Side-chain preferences at the interface of a minibinder and a Bacillus group-specific protein

A single tryptophan stands out in the binding site of the target, a group-specific protein from Bacillus, among aliphatic, aromatic and charged residues borne mostly on helices. An 89-residue minibinder meets this surface chiefly through its first, third and fourth helices. Nothing here rests on binding measurements; every structure and outcome is predicted.

Target sequence: MGSLFDVIADIILFYPRNDMKLKHHIAKLSELEWFRNLHEDPKYTSLIWSNRKFKKFILSSTNMETLIKSEKKQKEFVHLVQDEYKKRR

Starting binder: MTKVEQVLLDFAAFVVGGPPPDPAELLSRFPPERQEAAVDELEGMVEEVLRRANRKAGGGLPPPIAYIFRWLVPRFRRYVRREKAARAA

Backbone model:
């Protein structure tokens, strides 16, 4: 019980981590309802985490700030994700 | 190891490079009436892990690690509440 929590604490502190910036950006975008609705839809979750185009776009701090501030860019991003899903069907 | 502790390990695996945990998959292990309580238990465990990790780091737990580890709890809680609302409708 207590030892499991210590082991997990050691893992999150000391194991090599990748994609921390992506994870942090997605977690921050998830403060916005429109992004939660998109990201938490099973059709789109895997696509957002695995597609190079979306990952590269979200990794950009400038693009992330634009998605936070601009309703037009939010709608464009939603449509891009939905269109990409349709192509992969 | 309990079912809730198994989910906590999947949370930790995500922090260090594993796939994003899927609430539908992981919470399907619990009857629907138990799922909100399971998320409550996860929240307590996440906070206990973070307290231990912070102590091990001398008070210097990197904020992105804490943010990402915590971020998973509200995502799972939203899933449970959406499923509950869908059953009521």
């Amino acid at each position: 019980m207590g030892s499991l929590f210590d082991v997990i604490a050691d893992i999150i502190l000391f194991y090599p981590r990748n994609d921390m910036k992506l994870k942090h950006h997605i977690a921050k975008l998830s403060e916005l309802e429109w992004f939660r609705n998109l990201h938490e839809d099973p059709k789109y979750t895997s696509l957002i985490w695995s597609n190079r185009k979306f990952k590269k776009f979200i990794l950009s701090s400038t693009n992330m700030e634009t998605l936070i501030k601009s309703e037009k860019k939010q709608k464009e991003f939603v449509h891009l994700v939905q269109d990409e899903y349709k192509k992969r069907r | 190891m309990t079912k809730v502790e198994q989910v906590l390990l999947d949370f930790a695996a995500f922090v260090v490079g594993g796939p994003p945990p899927d609430p539908a998959e992981l919470l399907s292990r619990f009857p629907p009436e138990r799922q909100e309580a399971a998320v409550d238990e996860l929240e307590g465990m996440v906070e206990e892990v973070l307290r231990r990790a912070n102590r091990k780091a001398g008070g210097g737990l990197p904020p992105p690690i804490a943010y990402i580890f915590r971020w998973l709890v509200p995502r799972f809680r939203r899933y449970v509440r959406r499923e509950k609302a869908a059953r009521a409708a």

Each candidate is made from, and compared with, the current lead, initially the starting binder. All mutations are in the binder.

1. R55E in helix 3 and A66P in helix 4 replace residues with no persistent target contact. Computationally, this candidate binds comparably to the current lead, which is retained. Neither new residue engages the target, which may explain the tolerance, although binder Val15 loses a backbone hydrogen bond to target Lys23.

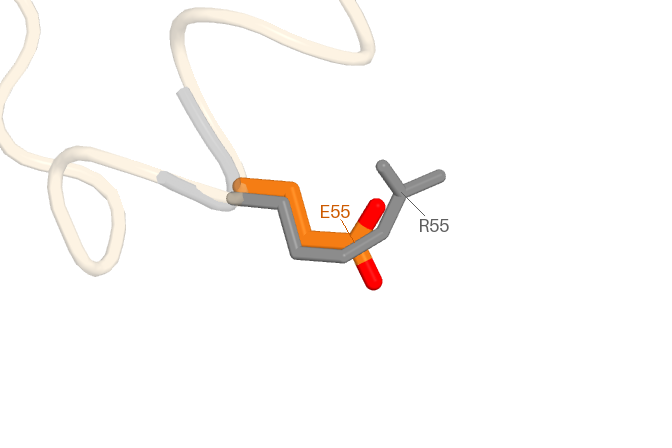
R55E is shown with the old side chain gray and the new one orange; target residues, blue in other close-ups, are too distant to appear. Throughout, dashed lines are the polar contacts of just the one model drawn; the text follows the consensus of the predictions, so the two can differ.

2. V16Y, R52S, Y67N and R82H come together. Val16 lies against target Ile11, Tyr15 and Arg17, Tyr67 hydrogen-bonds to target Glu31, and Arg52 and Arg82 pair with target Asp6 and Glu40, respectively. Incorporating the set is predicted to reduce affinity sharply, and it is dropped. No reliable binding pose emerges. Removing two salt bridges could contribute, but the individual effects cannot be separated.

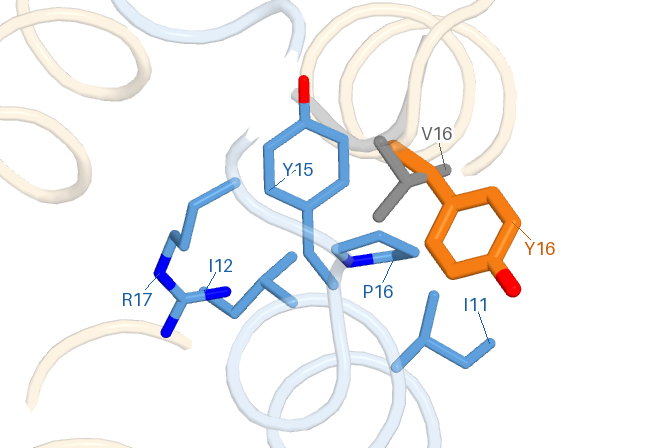
V16Y is shown with target Ile11, Ile12, Tyr15, Pro16 and Arg17.

3. L8V shortens a helix 1 residue that touches target Phe5 and Ile8. This variant is expected to bind better, and it becomes the current lead. Val8 keeps only the Ile8 contact, while binder Leu9 leaves target Ile8 and binder Trp71 reaches target Trp49. The smaller side chain may let the helices settle differently.

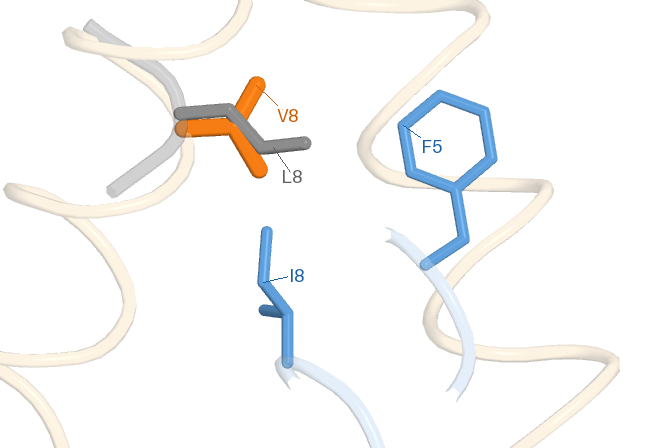
L8V appears beside target Phe5 and Ile8.

4. R75W replaces a helix 4 arginine resting against target His39 and Glu40. The variant shows reduced predicted binding and is set aside. Trp75 instead meets target Pro42 and hydrogen-bonds to target Thr45, while binder Phe14 loses its packing and backbone hydrogen bond with target Lys23. In this background, accommodating the ring seems to disturb distant contacts.

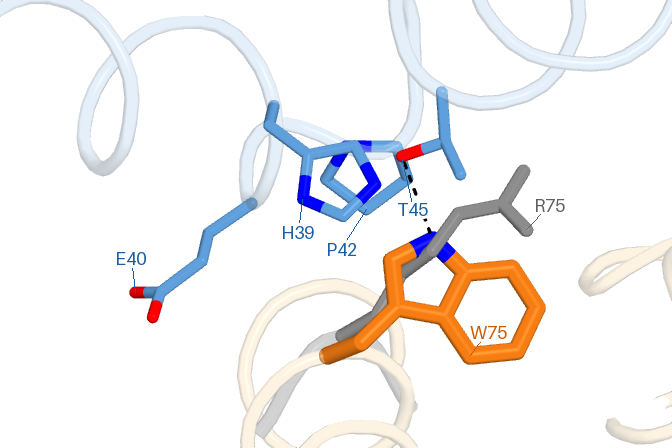
R75W is shown with target His39, Glu40, Pro42 and Thr45, the old binder overlaid on the new pose.

5. F69M alters a helix 4 residue packed against target Ile12. Its modelled effect on binding is a reduction, so Phe69 stays. Methionine still reaches Ile12, but binder Trp71 parts from target Trp49. A flexible chain may support this hydrophobic region less well than a rigid ring.

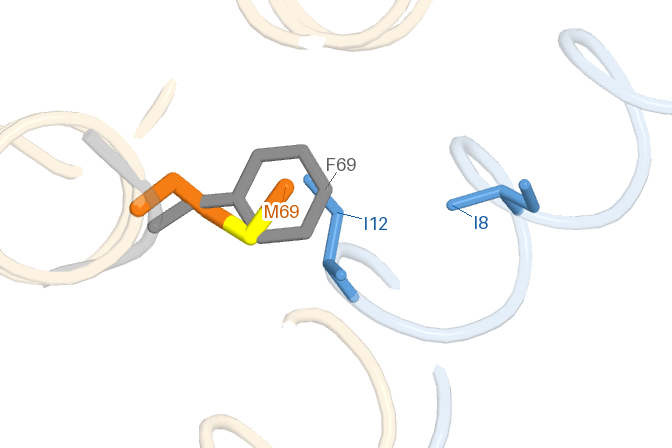
F69M appears with target Ile8 and Ile12.

6. R82M replaces the helix 4 arginine that forms a salt bridge with target Glu40. Computationally, the candidate compares unfavorably with the current lead and is discarded. Met82 finds no lasting partner, and binder Ile65 and Tyr67 also lose contacts. The missing charge pair is a likely cause.

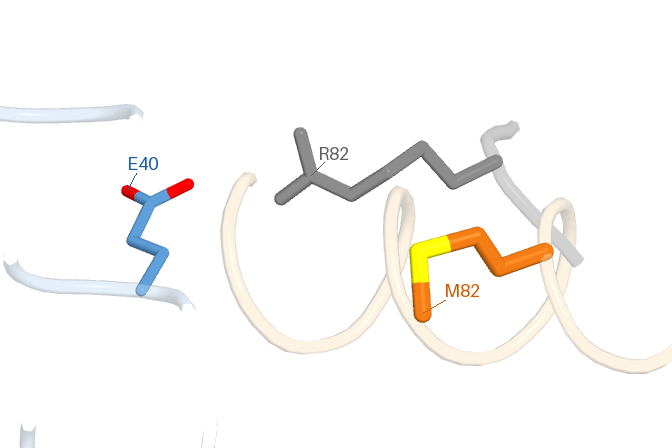
R82M is drawn with target Glu40.

7. V15M, L50F, R55Y and R82K are combined. Val15 touches target Ile12 and makes a backbone hydrogen bond to target Lys23, Leu50 grazes the same Ile12, Arg55 has no stable partner, and Arg82 pairs with target Glu40. Incorporating them is predicted to lower affinity greatly, and none is kept. The complex cannot be modelled with confidence; crowding near target Ile12 is one untested explanation.

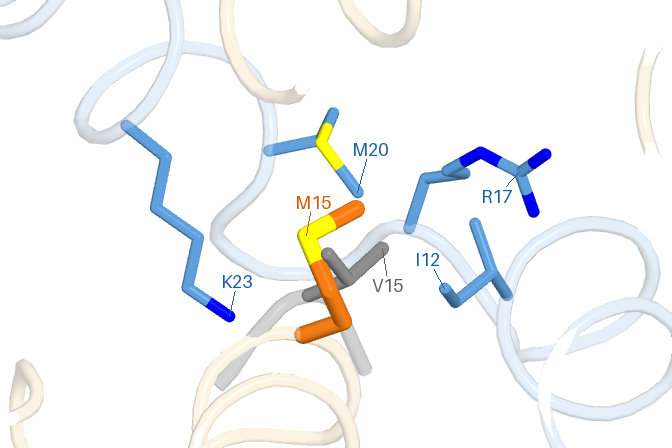
V15M is shown with target Ile12, Arg17, Met20 and Lys23.

8. P20L changes a loop proline lying against target Trp49. Here the prediction is tighter binding, and the candidate becomes the current lead. Leu20 retains that contact as binder Trp71 gives it up, and binder Pro64 gains target His24. Leucine may cover the indole better, or allow the loop to relax.

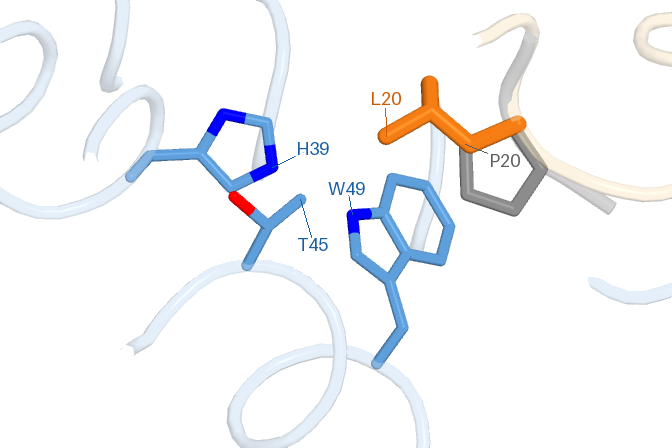
P20L appears with target His39, Thr45 and Trp49.

9. V16A trims the helix 1 valine that contacts target Ile11, Tyr15 and Arg17. The variant shows essentially unchanged computed binding, and the current lead stands. Ala16 touches only Tyr15, but binder Ala12 picks up target Ile11, perhaps compensating.

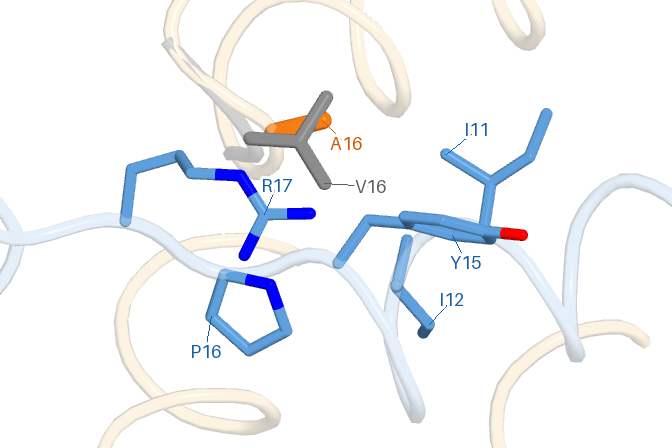
V16A is drawn with target Ile11, Ile12, Tyr15, Pro16 and Arg17.

10. R55E and R75W are now paired. Arg55 lacks a regular contact, and Arg75 by this stage only brushes target His39, Glu40 and Thr45. The predicted effect on binding is an improvement, and both are carried forward. Trp75 and binder Tyr79 pack against target Glu40, with Tyr79 also hydrogen-bonding to its backbone, although binder Val15 loses its contacts. The contrast with candidate 4 could reflect Glu55, the intervening P20L, or both.

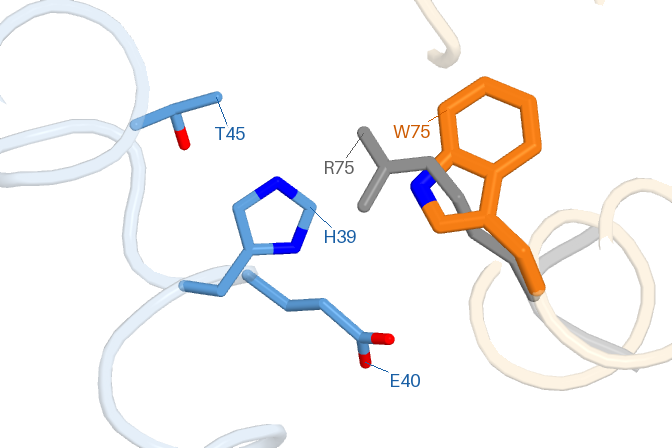
R75W appears with target His39, Glu40 and Thr45.

11. R34E, Y67T, F76H and K84R follow. Of the original residues, only Tyr67 in helix 4 consistently engages the target, touching its His24, Ala27 and Lys28 and hydrogen-bonding to its Glu31. Computationally, this candidate binds more favorably than the current lead and replaces it. Thr67 keeps only His24, while binder Trp71 regains target Ile26 and hydrogen-bonds to target Ser30, and binder Val15 returns to target Ile12. A smaller residue at 67 may help seat Trp71, but no mutation can be credited alone.

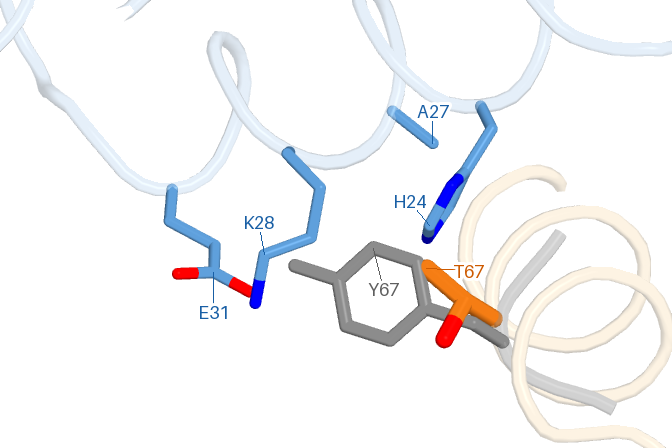
Y67T is shown with target His24, Ala27, Lys28 and Glu31.

12. P63E replaces a helix 4 proline that has no sustained contact with the target. Incorporating it is expected to boost affinity, and it is adopted. Glu63 packs against and hydrogen-bonds to target His24, while binder Thr67 reaches target Lys28 and binder Met1 meets target Leu4. A carboxylate plausibly suits this patch of histidine and lysine.

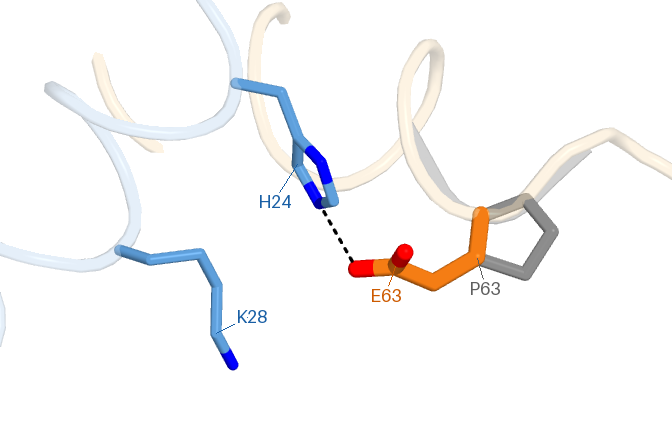
P63E is drawn beside target His24 and Lys28.

13. L50M, K56M, W75Y and R82H are introduced together. Lys56, in helix 3, forms a salt bridge with target Asp10 and touches target Asp6 and Ala9; Trp75 covers target His39, Glu40 and Thr45. Leu50 and Arg82 merely skim target Ile12 and Glu40, respectively. This variant is predicted to bind far worse and is not pursued. No dependable pose is obtained, so lost charge pairing at position 56 remains only a possible cause.

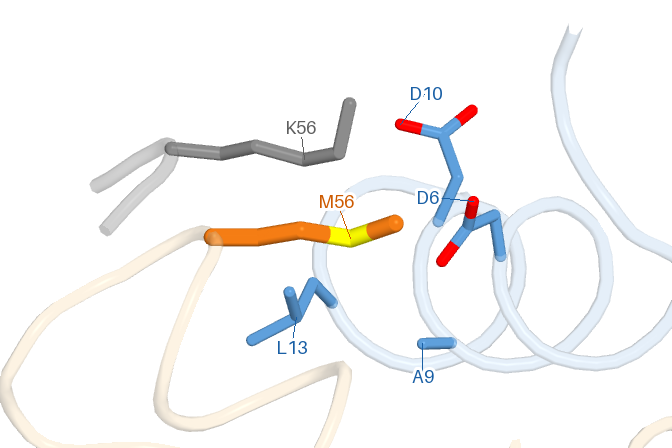
K56M appears with target Asp6, Ala9, Asp10 and Leu13.

14. W71H changes the helix 4 tryptophan that spans target Ile26, Ala27, Ser30 and His39 and hydrogen-bonds to that serine. The variant shows greatly reduced modelled binding, so Trp71 remains. His71 touches only Ala27, suggesting that the smaller, more polar ring cannot fill the space the indole occupies.

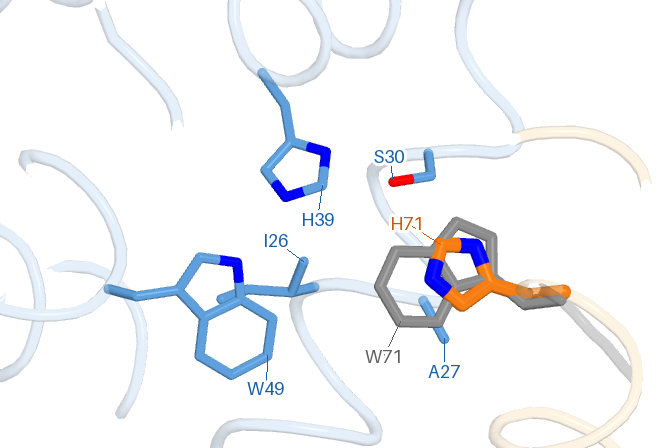
W71H is shown with target Ile26, Ala27, Ser30, His39 and Trp49.

15. A53S adds a hydroxyl to a helix 3 residue seated against target Ala9 and Ile12. The computed effect on binding is a large reduction, and alanine is kept. Ser53 still touches Ala9 and hydrogen-bonds to its backbone, but loses Ile12, and contacts lapse at binder Lys56, Ile68 and Arg78. The new bond probably fails to repay the cost of placing a polar group on a hydrophobic surface.

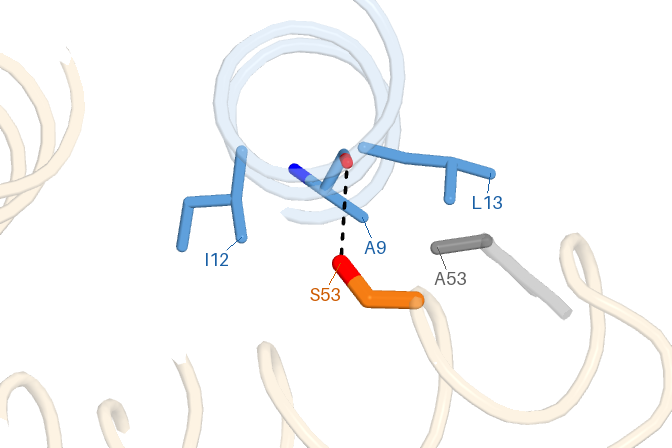
A53S is drawn with target Ala9, Ile12 and Leu13.

16. W75Y, now alone, exchanges the ring lying over target His39, Glu40 and Thr45. Computationally, the candidate binds comparably to the current lead, which keeps Trp75. Tyr75 holds His39 and Glu40, so the Thr45 contact appears dispensable.

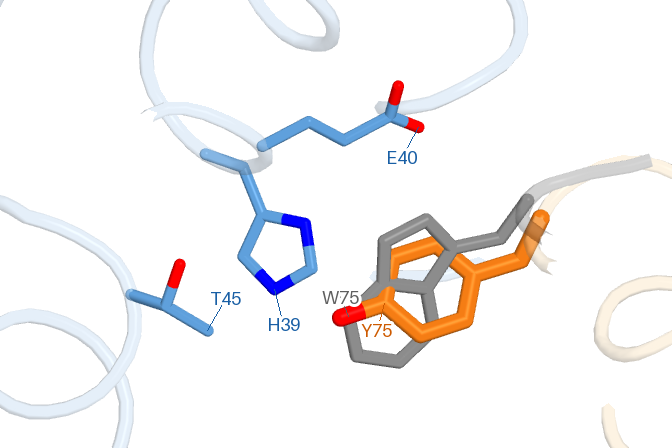
W75Y appears with target His39, Glu40 and Thr45.

The best design overall is candidate 12, which carries L8V, P20L, R34E, R55E, P63E, Y67T, R75W, F76H and K84R. Its interface is modelled with confidence, and it is predicted to bind far better than the starting binder.

Final binder: MTKVEQVVLDFAAFVVGGPLPDPAELLSRFPPEEQEAAVDELEGMVEEVLRRANEKAGGGLPEPIATIFRWLVPWHRRYVRRERAARAA

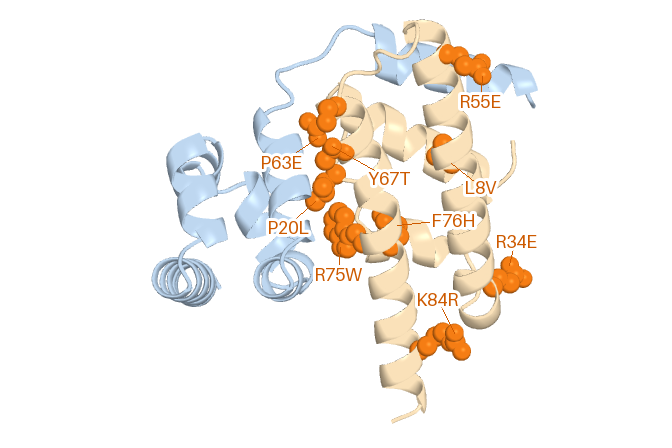
The whole final complex is shown with the target pale blue, the binder pale orange and side chains that differ from the start as orange spheres.

The predictions favor close nonpolar packing on target Phe5, Ile8, Ala9 and Ile12, supplied by binder Val8, Val49, Ala53 and Phe69. They also favor leucine at binder position 20 against target Trp49, glutamate at 63 beside target His24, and especially tryptophan at 71 near target Ile26 and Ser30. In the final background, tryptophan or tyrosine serves at 75, while binder Arg52, Lys56 and Arg78 complement target Asp6, Asp10 and Glu40.

They disfavor serine at binder position 53, histidine at 71 and methionine at 69, as well as methionine at 82 while arginine there pairs with target Glu40. Every combination that replaces a salt-bridging residue also fares poorly in prediction, though the cause is not isolated. Position 16 tolerates alanine, whereas the value of a large ring at 75 appears to depend on the rest of the binder.